# Fitting a two-helix minibinder to a COQ10 START domain

A tryptophan stood out on one face of the target, a coenzyme Q-binding COQ10 START domain protein from a BD1-7 clade bacterium. Around it lay phenylalanines and leucines, with a loop arginine at the edge of this oily patch.

Target sequence: MPLHYIEERTIDAPAETVFDVIADFPNYAEWNPWIERVEGKPEPGADLVVDSVMGNRRPKFRHRMLTADRPYVFHWCDLGWFTLFAKGERKRTIEPVTDIQCVYRVELNVTGSGSGLASLFFGKFMKNGLNGEASGLKTRAEQLHKQA

The starting binder, 68 residues long: MSLEEIFEKHQDDLADFFFDMSEGFEKKKKKIKKSAKSDKEKAEKLAKAFKKFGKDFVKKLTKLLKKY

Every structure and verdict here was predicted by computer, and none was measured at the bench.

The binder's first helix ran past target L120, F121, F122, R57 and the tryptophan, W81. Its second helix met W81, F85 and F121. Each step made one or two substitutions in the running best and was compared with it.

## Step 1: A15L

A15L, in the first helix, ranked better and was kept. Like the alanine, the leucine touched target F122 and F125, and its larger side chain probably filled the space beside those rings more fully. Binder Q11 lost some contacts, including a hydrogen bond to the target backbone.

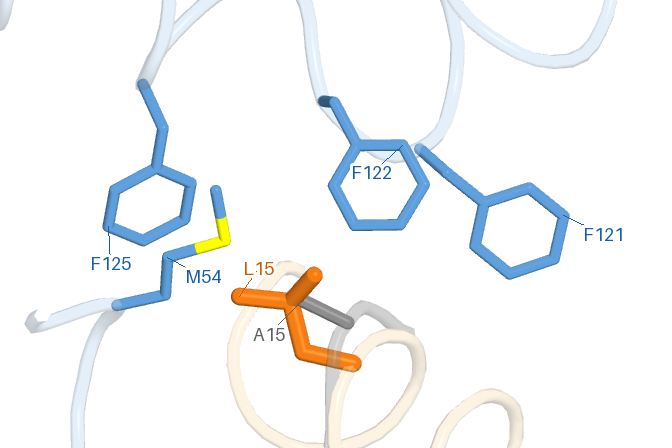
A15L near target M54, F121, F122 and F125, with the old side chain gray, the new one orange and the target blue. Throughout, dashed lines are the polar contacts of just the one model drawn; the text goes by what most predictions agree on, which may be fewer bonds.

## Step 2: F19L and S22K

F19L with S22K left the ranking about level, so neither was adopted. The smaller L19 still met target M54, R57 and P59 but no longer reached F61 or F122. K22 traded the serine's hydrogen bond with target W81 for one to the K60 backbone, and touched F61. Gains and losses may have cancelled.

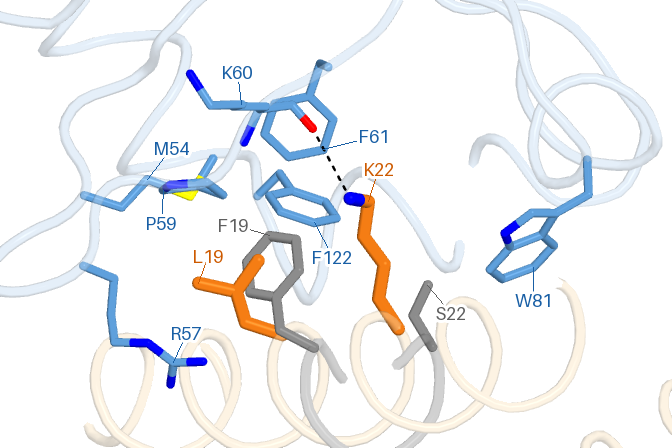
F19L and S22K with target M54, R57, P59, K60, F61, W81 and F122.

## Step 3: L3Y and F50W

L3Y and F50W together ranked worse and were dropped. Y3 only grazed target L120, where the leucine had rested. In the second helix, W50 kept target L84 and F85 and added W81, so extra aromatic contact did not ensure a gain. Either substitution could have been responsible.

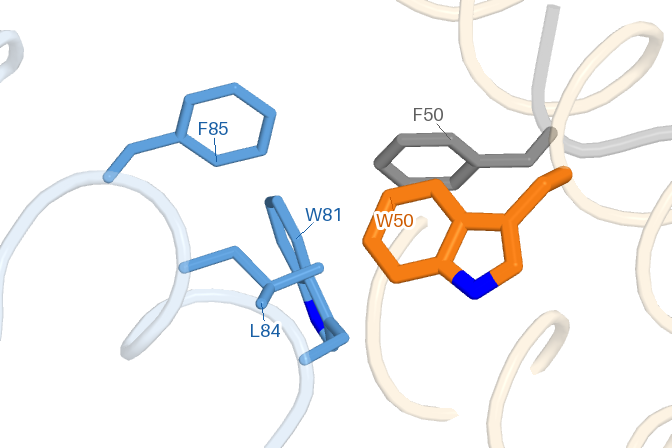
F50W beside target W81, L84 and F85.

## Step 4: D12E and F50D

With D12E and F50D, the design ranked far better and became the running best. D12 had only brushed target N56, whereas the longer E12 made a salt bridge and a backbone hydrogen bond with R57. Binder D20 lost its own bridge to that arginine.

D50 gave up the phenylalanine's hold on target L84 and F85, while binder L15 gained R57 and L61 gained L117. Removing the ring may have let the helices settle differently, though this step could not divide the credit.

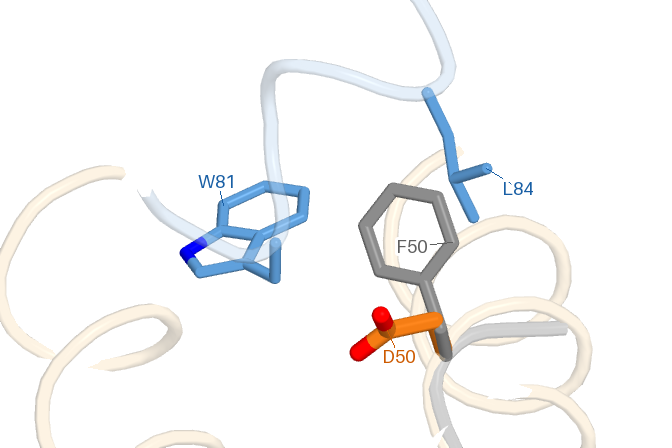
F50D near target W81 and L84, with the old binder laid onto the new pose.

## Step 5: L3I and S22W

The model judged L3I with S22W far less likely to bind. I3 nearly lost target L120. W22 reached target F61, W81 and F82, but the serine's hydrogen bond disappeared, as did binder F18's contact with W81 and E12's bonds to R57. The bulky ring may have displaced its neighbors, although it was not tested alone.

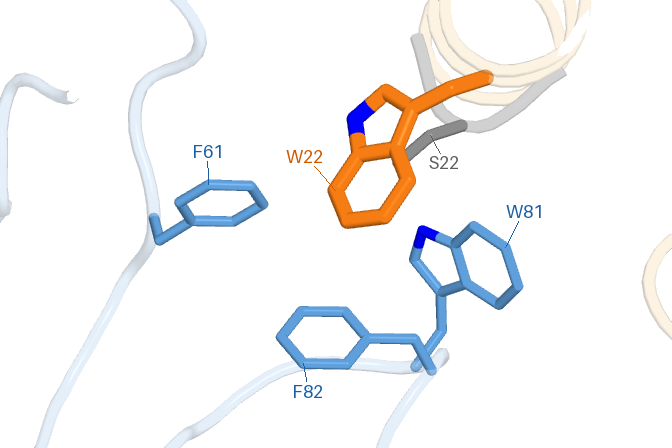
S22W among target F61, W81 and F82.

## Step 6: F7V

F7V ranked far worse. Valine still touched target L120 and F121, but elsewhere binder L15 lost M54, F57 lost F121 and L61 lost L117. The phenyl ring seemed to help seat both helices in a way that a short, branched side chain could not.

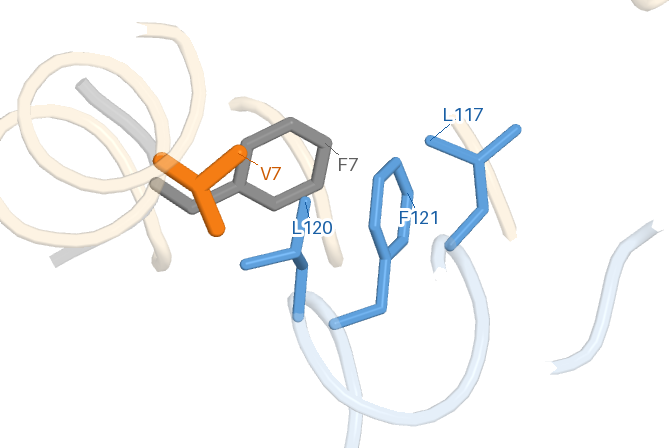
F7V with target L117, L120 and F121.

## Step 7: L15M

L15M made little difference, and leucine stayed. Methionine kept target R57 and F122 and exchanged M54 for F121. The position apparently accepted either medium-sized hydrophobic side chain.

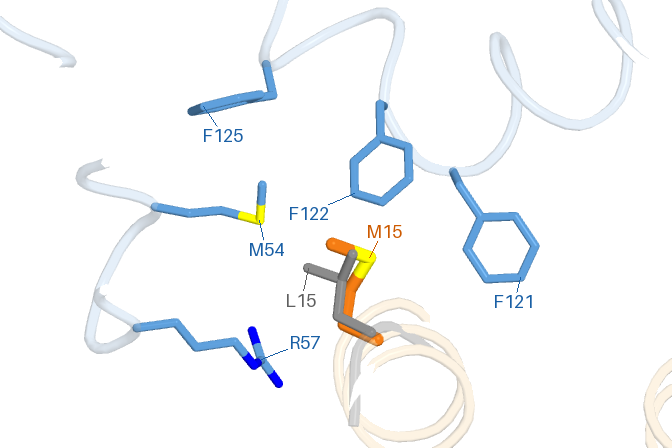
L15M amid target M54, R57, F121, F122 and F125.

## Step 8: E4Q

E4Q was expected neither to help nor to hurt, and was not retained. Glutamine lay against target L120 as glutamate had, suggesting that this contact did not need a charge.

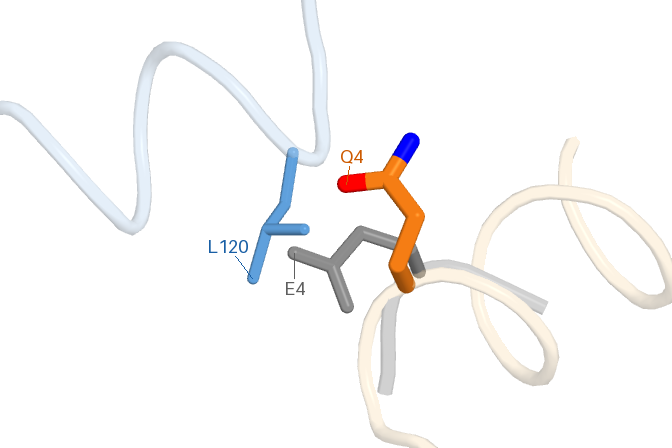
E4Q next to target L120.

## Step 9: F7Q and F19M

Pairing F7Q with F19M gave a far worse ranking. Q7 hydrogen-bonded to target S119 instead of covering L120 and F121, while M19 let go of M54 and F122. The binder shifted, and E12's bonds to R57 broke. New polar contacts apparently could not replace the lost hydrophobic ones, though the two substitutions were not separated.

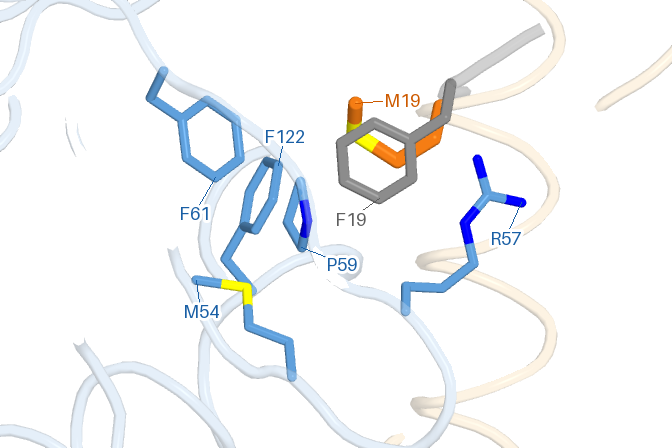
F19M with target M54, R57, P59, F61 and F122.

## Step 10: E26N

The ranking held steady with E26N, which was left behind. E26 had only skimmed target R62 and W81, and asparagine made no lasting contact. At this edge of the interface there was probably little to lose.

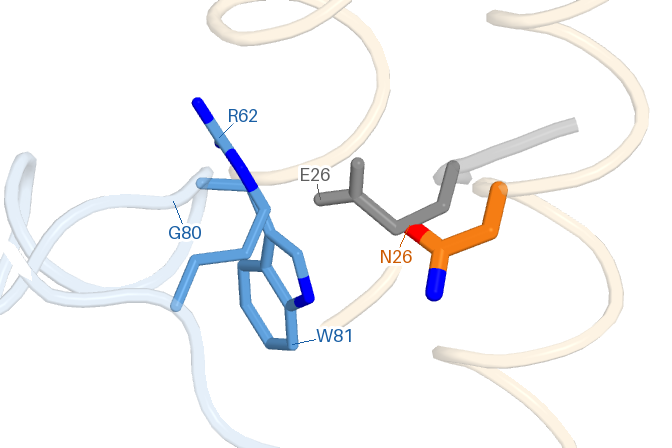
E26N near target R62, G80 and W81.

## Step 11: L14E

L14E was expected to hurt badly. Glutamate actually made more contact with target F121 than leucine had, but it put a charge against an oily ring, where shedding water is costly. That may have unsettled the first helix, since binder E12 and L15 both lost their hold on R57.

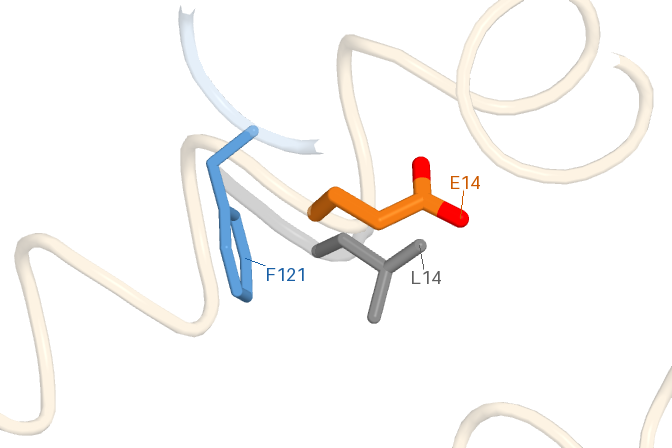
L14E beside target F121.

## Step 12: F57M

F57M, in the binder's second helix, ranked far worse. The phenylalanine had spanned target W81 and F121, but methionine reached only W81, and E12's bonds to R57 also went. A broad, rigid ring seemed better suited to linking these aromatics than a flexible chain.

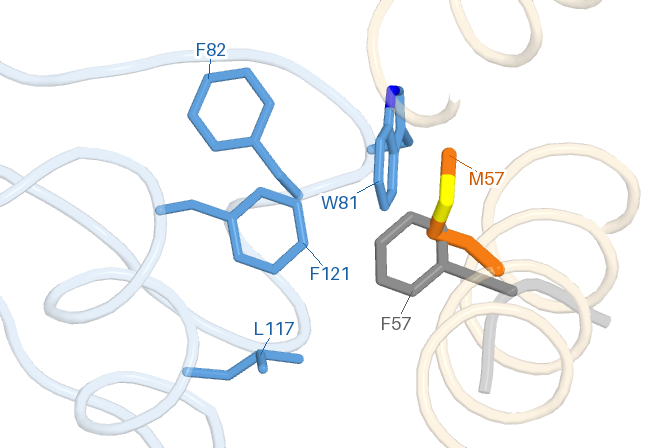
F57M with target W81, F82, L117 and F121.

## Step 13: F25N and V58L

F25N plus V58L made binding more likely, by the model, and both were carried forward. N25 retained only a trace of the phenylalanine's contact with target W81. L58 reached target F85, where valine had made no stable contact. That extra reach was a plausible source of the gain, but neither substitution was tried alone.

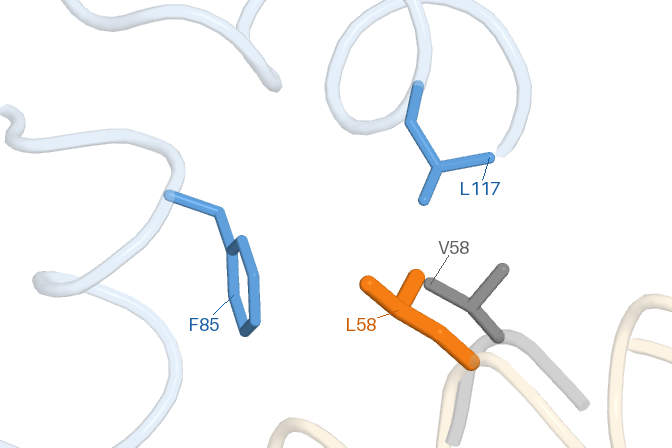
V58L near target F85 and L117.

## Step 14: F53Y and F57Y

F53Y and F57Y ranked far worse, and the model could no longer place the binder reliably. Both phenylalanines had rested on target W81, with binder F57 also meeting F121. Burying hydroxyl groups there may have been costly, but there were no dependable new contacts to check.

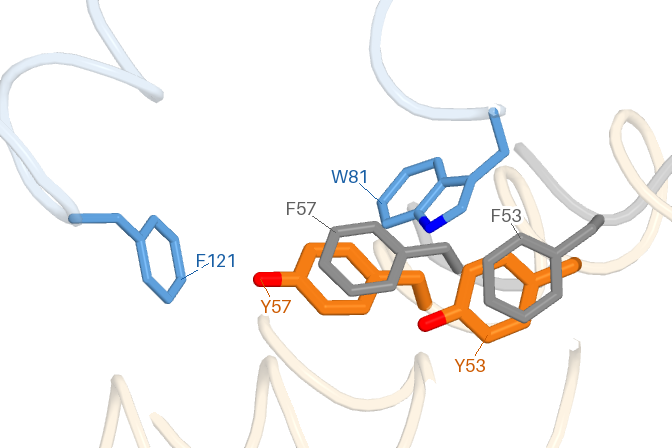
F53Y and F57Y with target W81 and F121.

## Step 15: D50F

Restoring the original residue with D50F left the design far less likely to bind, by the model. Aspartate had been lying against target W81, while the variant had no trustworthy binding position. This single substitution showed that the running best favored aspartate over phenylalanine here. Crowding by a large ring was one possible reason, consistent with the earlier result for the F50W pair.

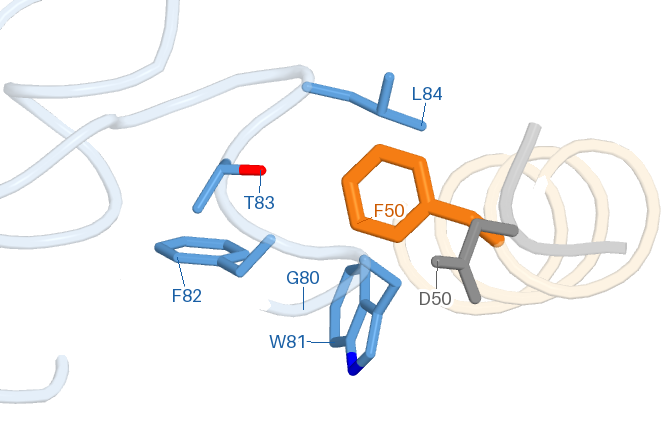
D50F laid onto the earlier design's pose, by target G80, W81, F82, T83 and L84.

## Step 16: E4Q and F7Y

The combination of E4Q and F7Y ranked far worse. Q4 hardly met target L120. Y7 kept L120 and F121 and added a hydrogen bond to the F121 backbone, yet binder L15 lost F122 and F57 lost F121. Since E4Q had been neutral in an earlier design, the tyrosine was the likelier cause, perhaps because its hydroxyl altered how the helices sat.

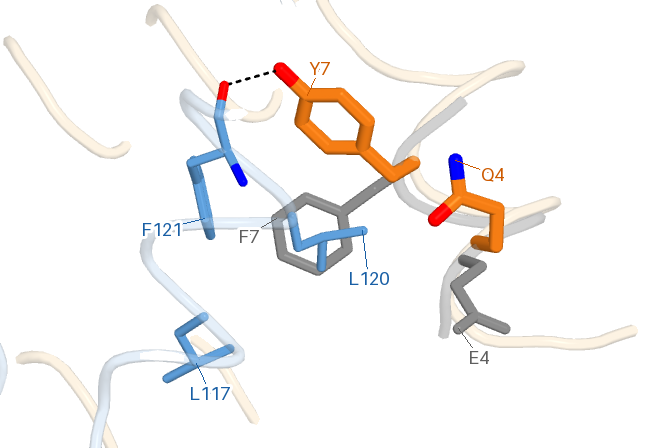
E4Q and F7Y with target L117, L120 and F121.

## Step 17: D16Y and L58W

D16Y with L58W was expected to hurt greatly. Y16 leaned on target R57 but could not replace the aspartate's salt bridge. W58 lost target F85 and only brushed L117, perhaps being too large for the leucine's place. Either loss could have driven the result.

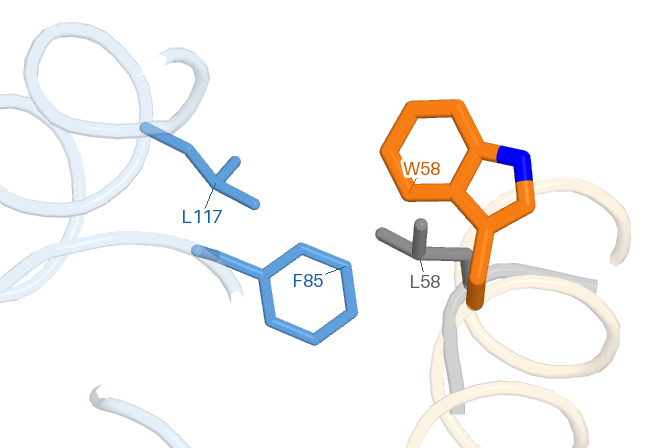
L58W near target F85 and L117.

## What the target wants

The best design came from step 13 and carried D12E, A15L, F25N, F50D and V58L. It ranked far better than the start, with a confidently predicted interface.

Final sequence: MSLEEIFEKHQEDLLDFFFDMSEGNEKKKKKIKKSAKSDKEKAEKLAKADKKFGKDFLKKLTKLLKKY

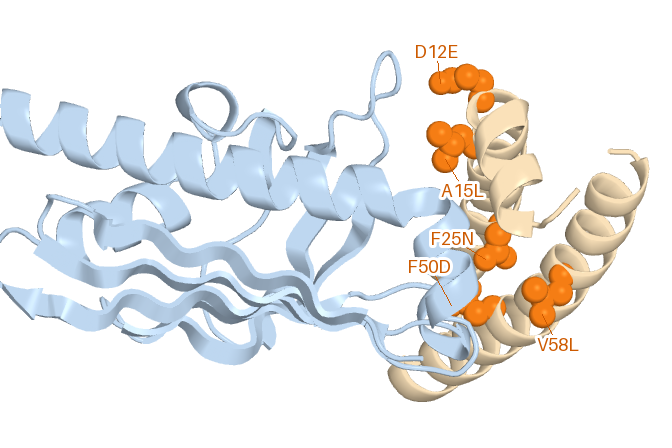
The final complex, with the target pale blue, the binder pale orange and side chains that differ from the start as orange spheres.

The predictions favored a hydrophobic core over target W81, L120, F121 and F122, with phenylalanine at binder positions 7 and 57 especially. Binder F18, F19 and F53 completed the aromatic cover, though their individual importance was not isolated. Leucine or methionine suited position 15, and leucines at 58 and 61 reached target F85 and L117.

Around that core, the favored design offered acidic E12 and D16 to target R57, and small, polar S22 and D50 to W81. Binder positions 4 and 26 tolerated neutral amides.

The predictions argued against a charge at binder position 14, a large aromatic at 50, and smaller or more polar replacements for the rings at 7 and 57. Tryptophan at 22 or 58 also looked unpromising, though only within paired substitutions. A new contact generally failed to pay when it came at the expense of the aromatic core or the hold on target R57.